Interviewer: The target is archaeal small ribosomal subunit protein uS10: MSKARIRLESQNCADLDAVCNQIRDIAVRAGVELKGPVPLPTKKLRISTRKTPCGDGSDTYEKWEMRIHKRLIEITADDRIMREVMRIRIPDSVHVEMTLG

The starting nanobody, numbered sequentially, is: QVQLVESGGGLVQAGGSLRLSCAASGFTFRDRVDAWFRRAPGKEREFVAAIVYSGSYIMYTDSVKGRFTISRDHAKNTVSLQMNSLRPEDTAVYYCATKRIDEDYQYWGQGTRVTVSA

The predicted pose of the binder on its target:
Amino acid sequence: MSKARIRLESQNCADLDAVCNQIRDIAVRAGVELKGPVPLPTKKLRISTRKTPCGDGSDTYEKWEMRIHKRLIEITADDRIMREVMRIRIPDSVHVEMTLG
Amino acid sequence: QVQLVESGGGLVQAGGSLRLSCAASGFTFRDRVDAWFRRAPGKEREFVAAIVYSGSYIMYTDSVKGRFTISRDHAKNTVSLQMNSLRPEDTAVYYCATKRIDEDYQYWGQGTRVTVSA
Repeated sequence: MSKARIRLESQNCADLDAVCNQIRDIAVRAGVELKGPVPLPTKKLRISTRKTPCGDGSDTYEKWEMRIHKRLIEITADDRIMREVMRIRIPDSVHVEMTLG
Repeated sequence: QVQLVESGGGLVQAGGSLRLSCAASGFTFRDRVDAWFRRAPGKEREFVAAIVYSGSYIMYTDSVKGRFTISRDHAKNTVSLQMNSLRPEDTAVYYCATKRIDEDYQYWGQGTRVTVSA
């Protein structure tokens, strides 16, 4: 029986944790073991924009930071379990990516 | 009447990229999963990637993670597979397939051939 590694990402920790809890509930109802959710390193996206368009040869930058929180869950890749997971309504802020191994 | 039509296959050198496209028509259900499978010569068909209709869930087989990206265009009703860093072992006929979440894959395209030369 295969394992599914489920990677969840969101800027919103509350939405992320709510989806993780729903996946845990599925595992409990199905009687299967679930590993995680393991917090993964937060992805930080920084965008620098040039503010000084010409003239003096030095650049000044404005920095923006976006934080993307990540979780990893490993669960049995049973067809029934995966169908239940796919039926979870995912908030627009959450992205779910699964790897079957 | 339901149809799936693949396009975008071809010959490419190792390390190269291809983008496959699957145009779908005649589907009326929204609990839909669209997937790519592939069959290498002398081997059984294997799962590559899948995406649910909403785009919220994406699934890859381990051997393509990080190299392939599946995406959906709702306006064109197409599903695409962007294949980067291609390897000779990716050589196969690629099929798109569609199912309802609770069913097995019942709708299949005819396939598009991808050949990756060393």

Designer: Every structure and binding outcome here is a computed prediction, not a measurement.

Interviewer: Does the binder mutation D102Y loosen its hold on the target?

Designer: Yes, the predicted hold is reduced. This CDR3 aspartate forms a salt bridge with target R87 and a backbone hydrogen bond with R83. Tyrosine yields no reliable pose, perhaps because of its bulk.

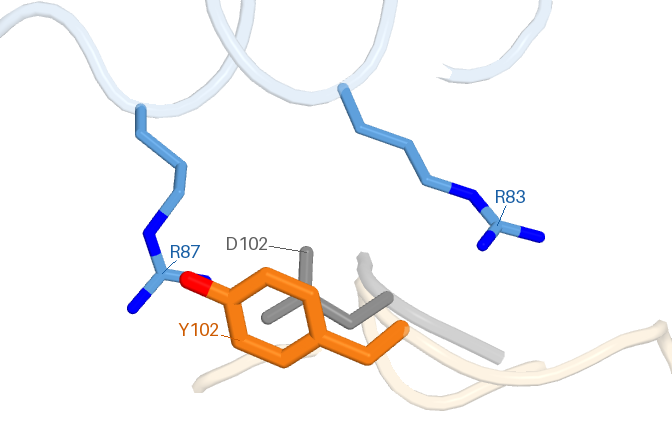
D102Y laid onto the earlier pose, with the old side chain gray, the new one orange, and target R83 and R87 blue. Each close-up shows one of several predicted models, with close polar atoms joined by dashes; the text counts only contacts that most of the models share.

Interviewer: Does the M59L variant show enhanced affinity?

Designer: No, predicted affinity is diminished. In CDR2, methionine rests against target M86 and M98. Leucine leaves the binding arrangement uncertain, so a flexible, unbranched chain may fit better.

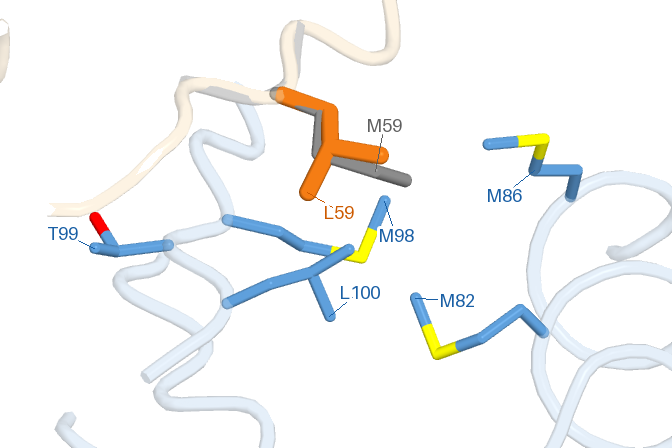
M59L with target M82, M86, M98 and L100.

Interviewer: Any binding penalty from S56H?

Designer: None; it's a large predicted bonus, giving a new running best. Histidine keeps this CDR2 serine's contact with target I90 and backbone bond with V96. It also reaches D92 and hydrogen-bonds to the V94 backbone, which may explain the gain.

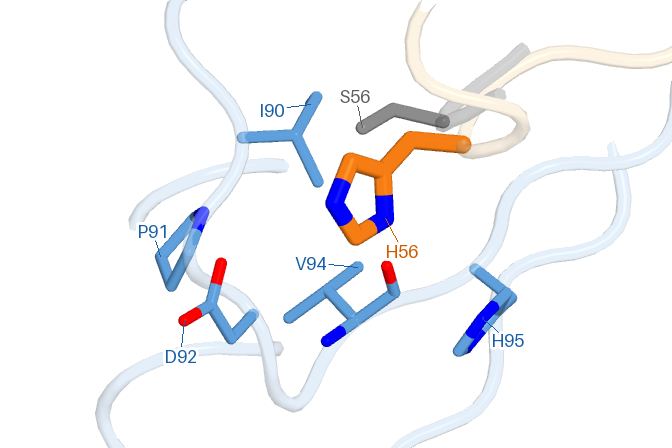
S56H with target I90, D92 and V94.

Interviewer: Should V52Y go into affinity maturation?

Designer: No, it severely undermines modelled binding. This CDR2 valine touches target M86. With tyrosine, the binder cannot be placed confidently, suggesting too little room for a ring.

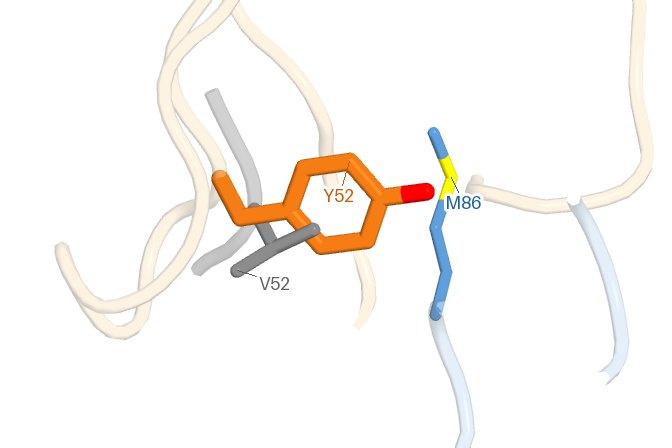
V52Y with target M86.

Interviewer: Is M59D an upgrade over the running best?

Designer: No, it's a steep predicted downgrade, with no dependable pose. Putting a charge where methionine meets target M86 and M98 probably costs both hydrophobic contact and the charge's hydration.

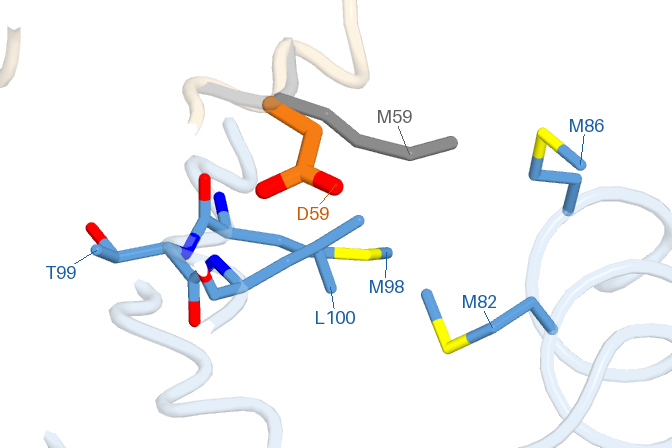
M59D laid onto the earlier pose, with target M82, M86 and M98.

Interviewer: Does F29A strengthen binding?

Designer: No, predicted binding stays about the same. Neither side chain at this CDR1 position touches the target consistently, and phenylalanine stays.

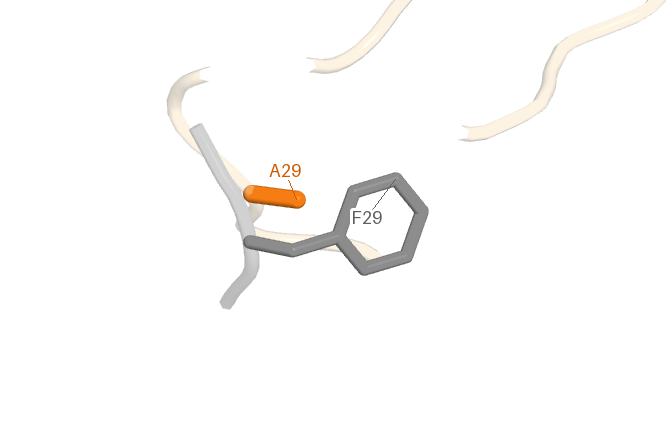
F29A, with no target residue close enough to draw.

Interviewer: Does H56F reduce the binder's hold?

Designer: Yes, the predicted hold drops sharply. Histidine meets target I90, D92 and V94, whereas phenylalanine gives no trustworthy pose. A larger, wholly nonpolar ring may suit this partly polar loop poorly.

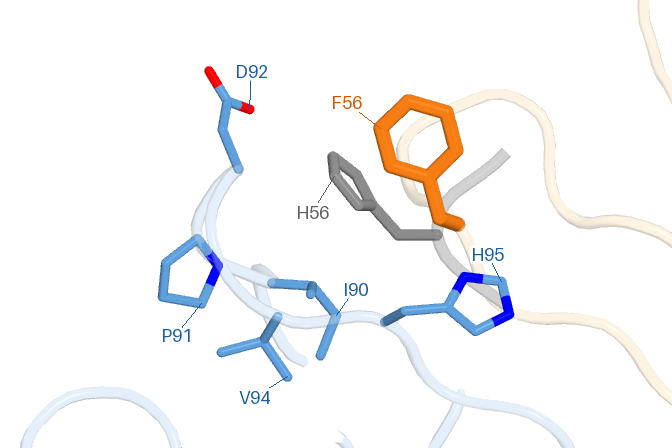
H56F with target I90, D92 and V94.

Interviewer: Does I101F enhance affinity?

Designer: No, computed affinity is greatly diminished. This CDR3 isoleucine lies against R83 and M86 on the target's helix. The variant's placement is uncertain, possibly because a rigid ring crowds that surface.

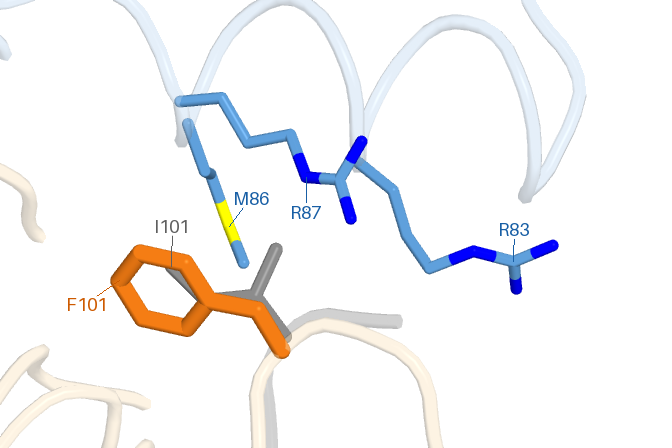
I101F with target R83, M86 and R87.

Interviewer: Any penalty from D31Y?

Designer: Yes, a heavy predicted penalty, and no reliable pose. This CDR1 aspartate only grazes target R87, so its contacts don't explain so large a loss.

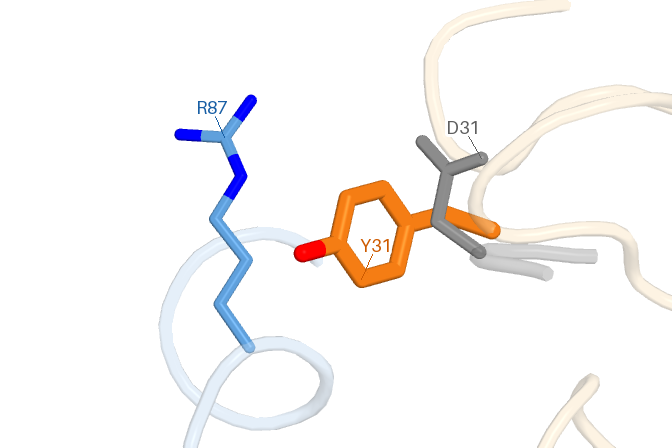
D31Y with target R87.

Interviewer: Should D102Q be carried forward?

Designer: No, it's expected to undermine binding badly. Aspartate holds target R87 through packing and a salt bridge, and R83 through a backbone bond. Glutamine leaves the complex unresolved; its extra length may be the difficulty.

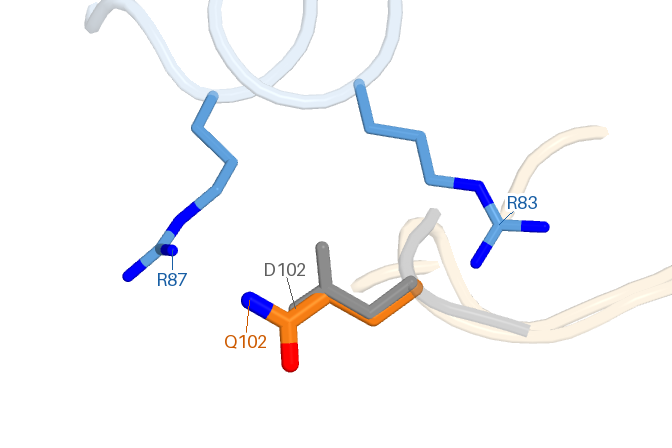
D102Q with target R83 and R87.

Interviewer: Is Y57M an upgrade?

Designer: Yes, a predicted upgrade, and it joins S56H in the running best. This CDR2 position still contacts target V85, M86, I90, V96 and M98. Tyrosine's hydrogen bonds to the V85 and I88 backbones disappear, as does binder H56's bond to target V94, while binder I101 gains contact with target R87. Flexible methionine may fit this hydrophobic patch well enough to outweigh the lost bonds.

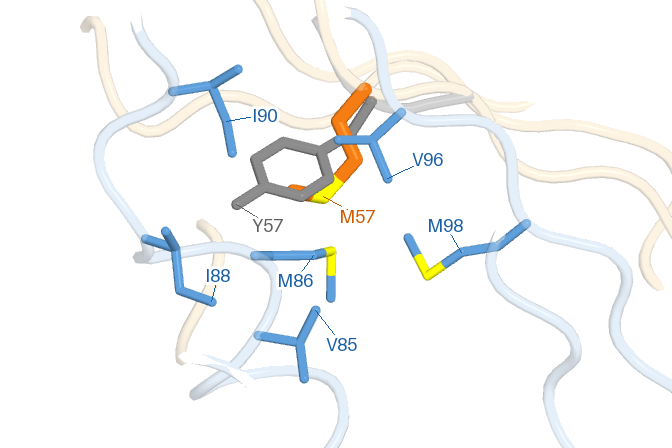
Y57M with target V85, M86, I88, I90, V96 and M98.

Interviewer: Does V52N strengthen binding?

Designer: No, predicted binding gets weaker. Asparagine only brushes target M86, where valine sits snugly, and binder I101 loses its packing against target R83. A polar amide is probably a poor partner for methionine.

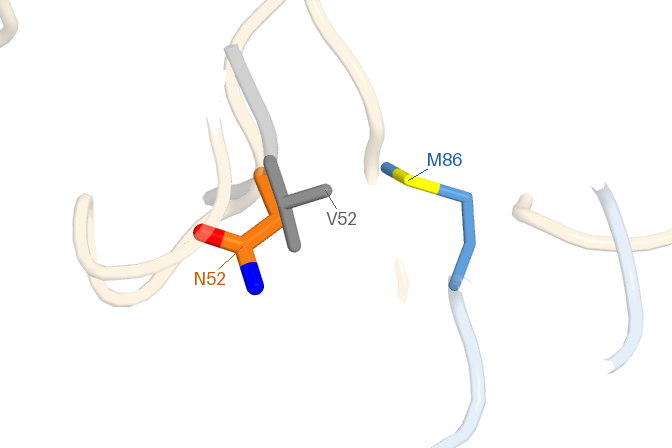
V52N with target M86.

Interviewer: Does H56T loosen the hold?

Designer: No, the modelled hold is essentially unaffected. Threonine keeps the target I90 contact and V96 backbone bond but loses D92, and binder V52 loses target M86. Those losses appear tolerable in this variant, though histidine stays.

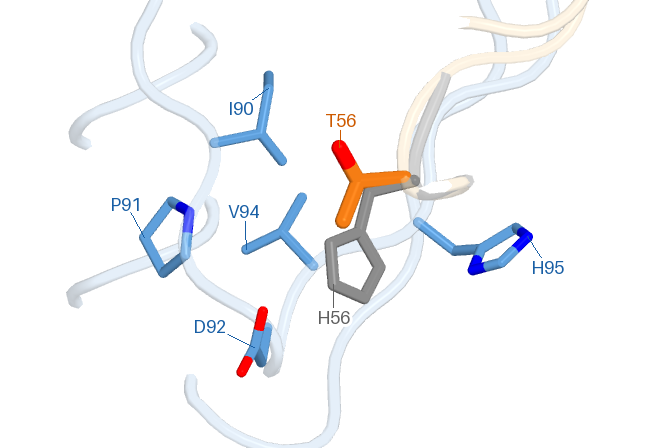
H56T with target I90, D92 and V94.

Interviewer: Does the I58L variant show enhanced affinity?

Designer: No, predicted affinity is comparable, so isoleucine remains. Both residues at this CDR2 position pair with target V96 and M98 through backbone hydrogen bonds, which need no particular side chain.

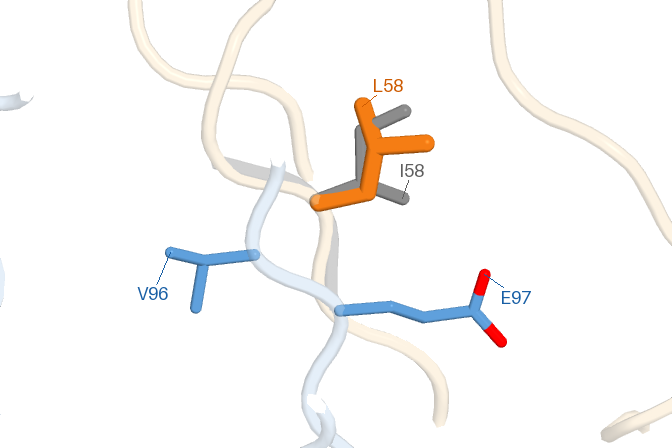
I58L with target V96 and E97.

Interviewer: Any binding penalty from I58V?

Designer: None; it's a predicted bonus and enters the running best. Valine preserves both backbone pairings and adds packing against target H95 and E97. Its compact, strand-favoring shape may sit more neatly beside the target's strand.

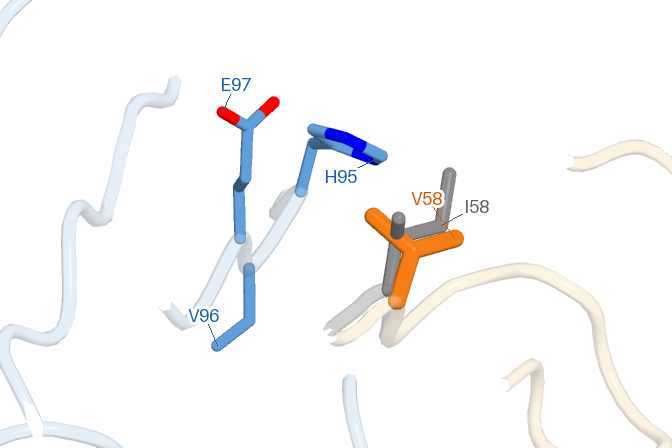
I58V with target H95, V96 and E97.

Interviewer: Should D102N go into affinity maturation?

Designer: It's optional, since predicted binding hardly changes, and aspartate stays. Asparagine loses the salt bridge with target R87 but keeps the backbone bond to R83. Alongside tyrosine and glutamine, tried on earlier designs, this suggests size matters more here than charge.

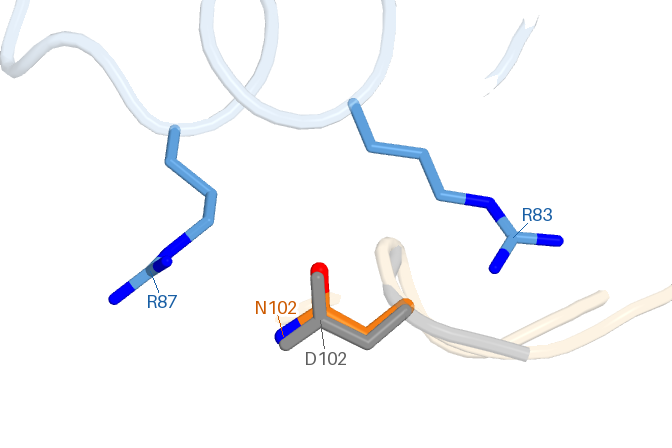
D102N with target R83 and R87.

Interviewer: Is V58W an upgrade over the running best?

Designer: No, it's a predicted downgrade. Tryptophan retains the backbone pairing and contact with target H95 but loses E97. Its large ring probably cannot settle where valine does.

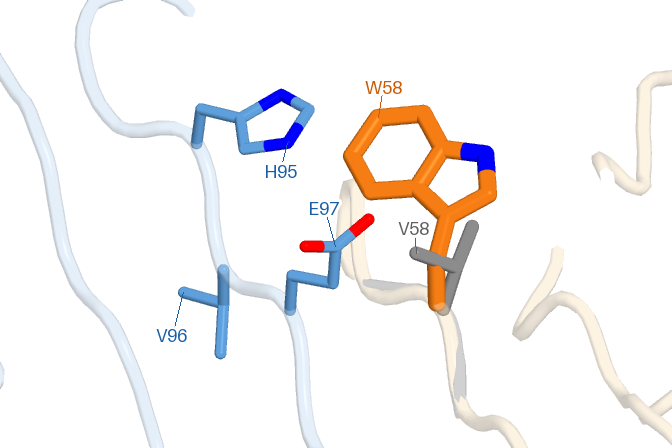
V58W with target H95, V96 and E97.

Interviewer: Does E103D strengthen binding?

Designer: No, computed binding stays about level, and glutamate remains. Either acid at this CDR3 position makes a backbone hydrogen bond to target R83, so the shortening seems unimportant.

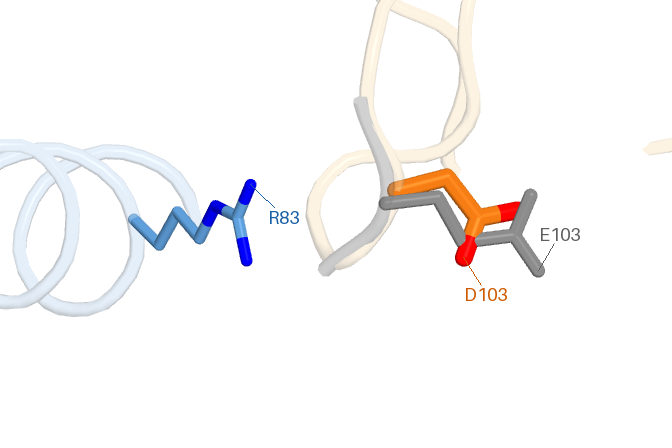
E103D with target R83.

Interviewer: Which design ranks best overall?

Designer: The one carrying S56H, Y57M and I58V, predicted to bind far better than the start through a confidently modelled interface: QVQLVESGGGLVQAGGSLRLSCAASGFTFRDRVDAWFRRAPGKEREFVAAIVYSGHMVMYTDSVKGRFTISRDHAKNTVSLQMNSLRPEDTAVYYCATKRIDEDYQYWGQGTRVTVSA

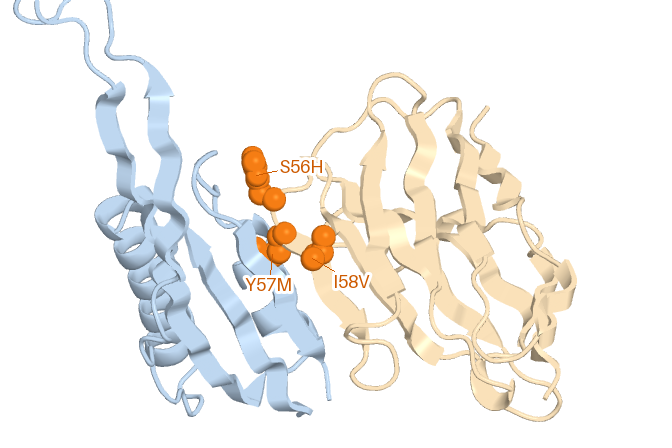
The whole final complex, with the target pale blue, the binder pale orange, and the S56H, Y57M and I58V side chains as orange spheres.

Interviewer: What does this target want from a binder?

Designer: The predictions favor backbone pairing of binder positions 56, 58, 60 and 62 with the target strand at V96, M98 and L100. Along that stretch they prefer histidine at 56, with threonine comparable once 57 is methionine, and compact valine at 58. For the hydrophobic surface around target M86 and M98, they favor flexible methionines at binder 57 and 59 and valine at 52.

Against target R83 and R87, they favor isoleucine at binder 101 and a short aspartate or asparagine at 102. Binder D104 and D62 also form modelled salt bridges with target R83 and R5 respectively, though no variant tests them.

On the binder, the predictions argue against tyrosine at 31, 52 or 102, phenylalanine at 56 or 101, and tryptophan at 58. They also disfavor asparagine at 52, leucine or aspartate at 59, and glutamine at 102. Close fit appears to count for more than added bulk.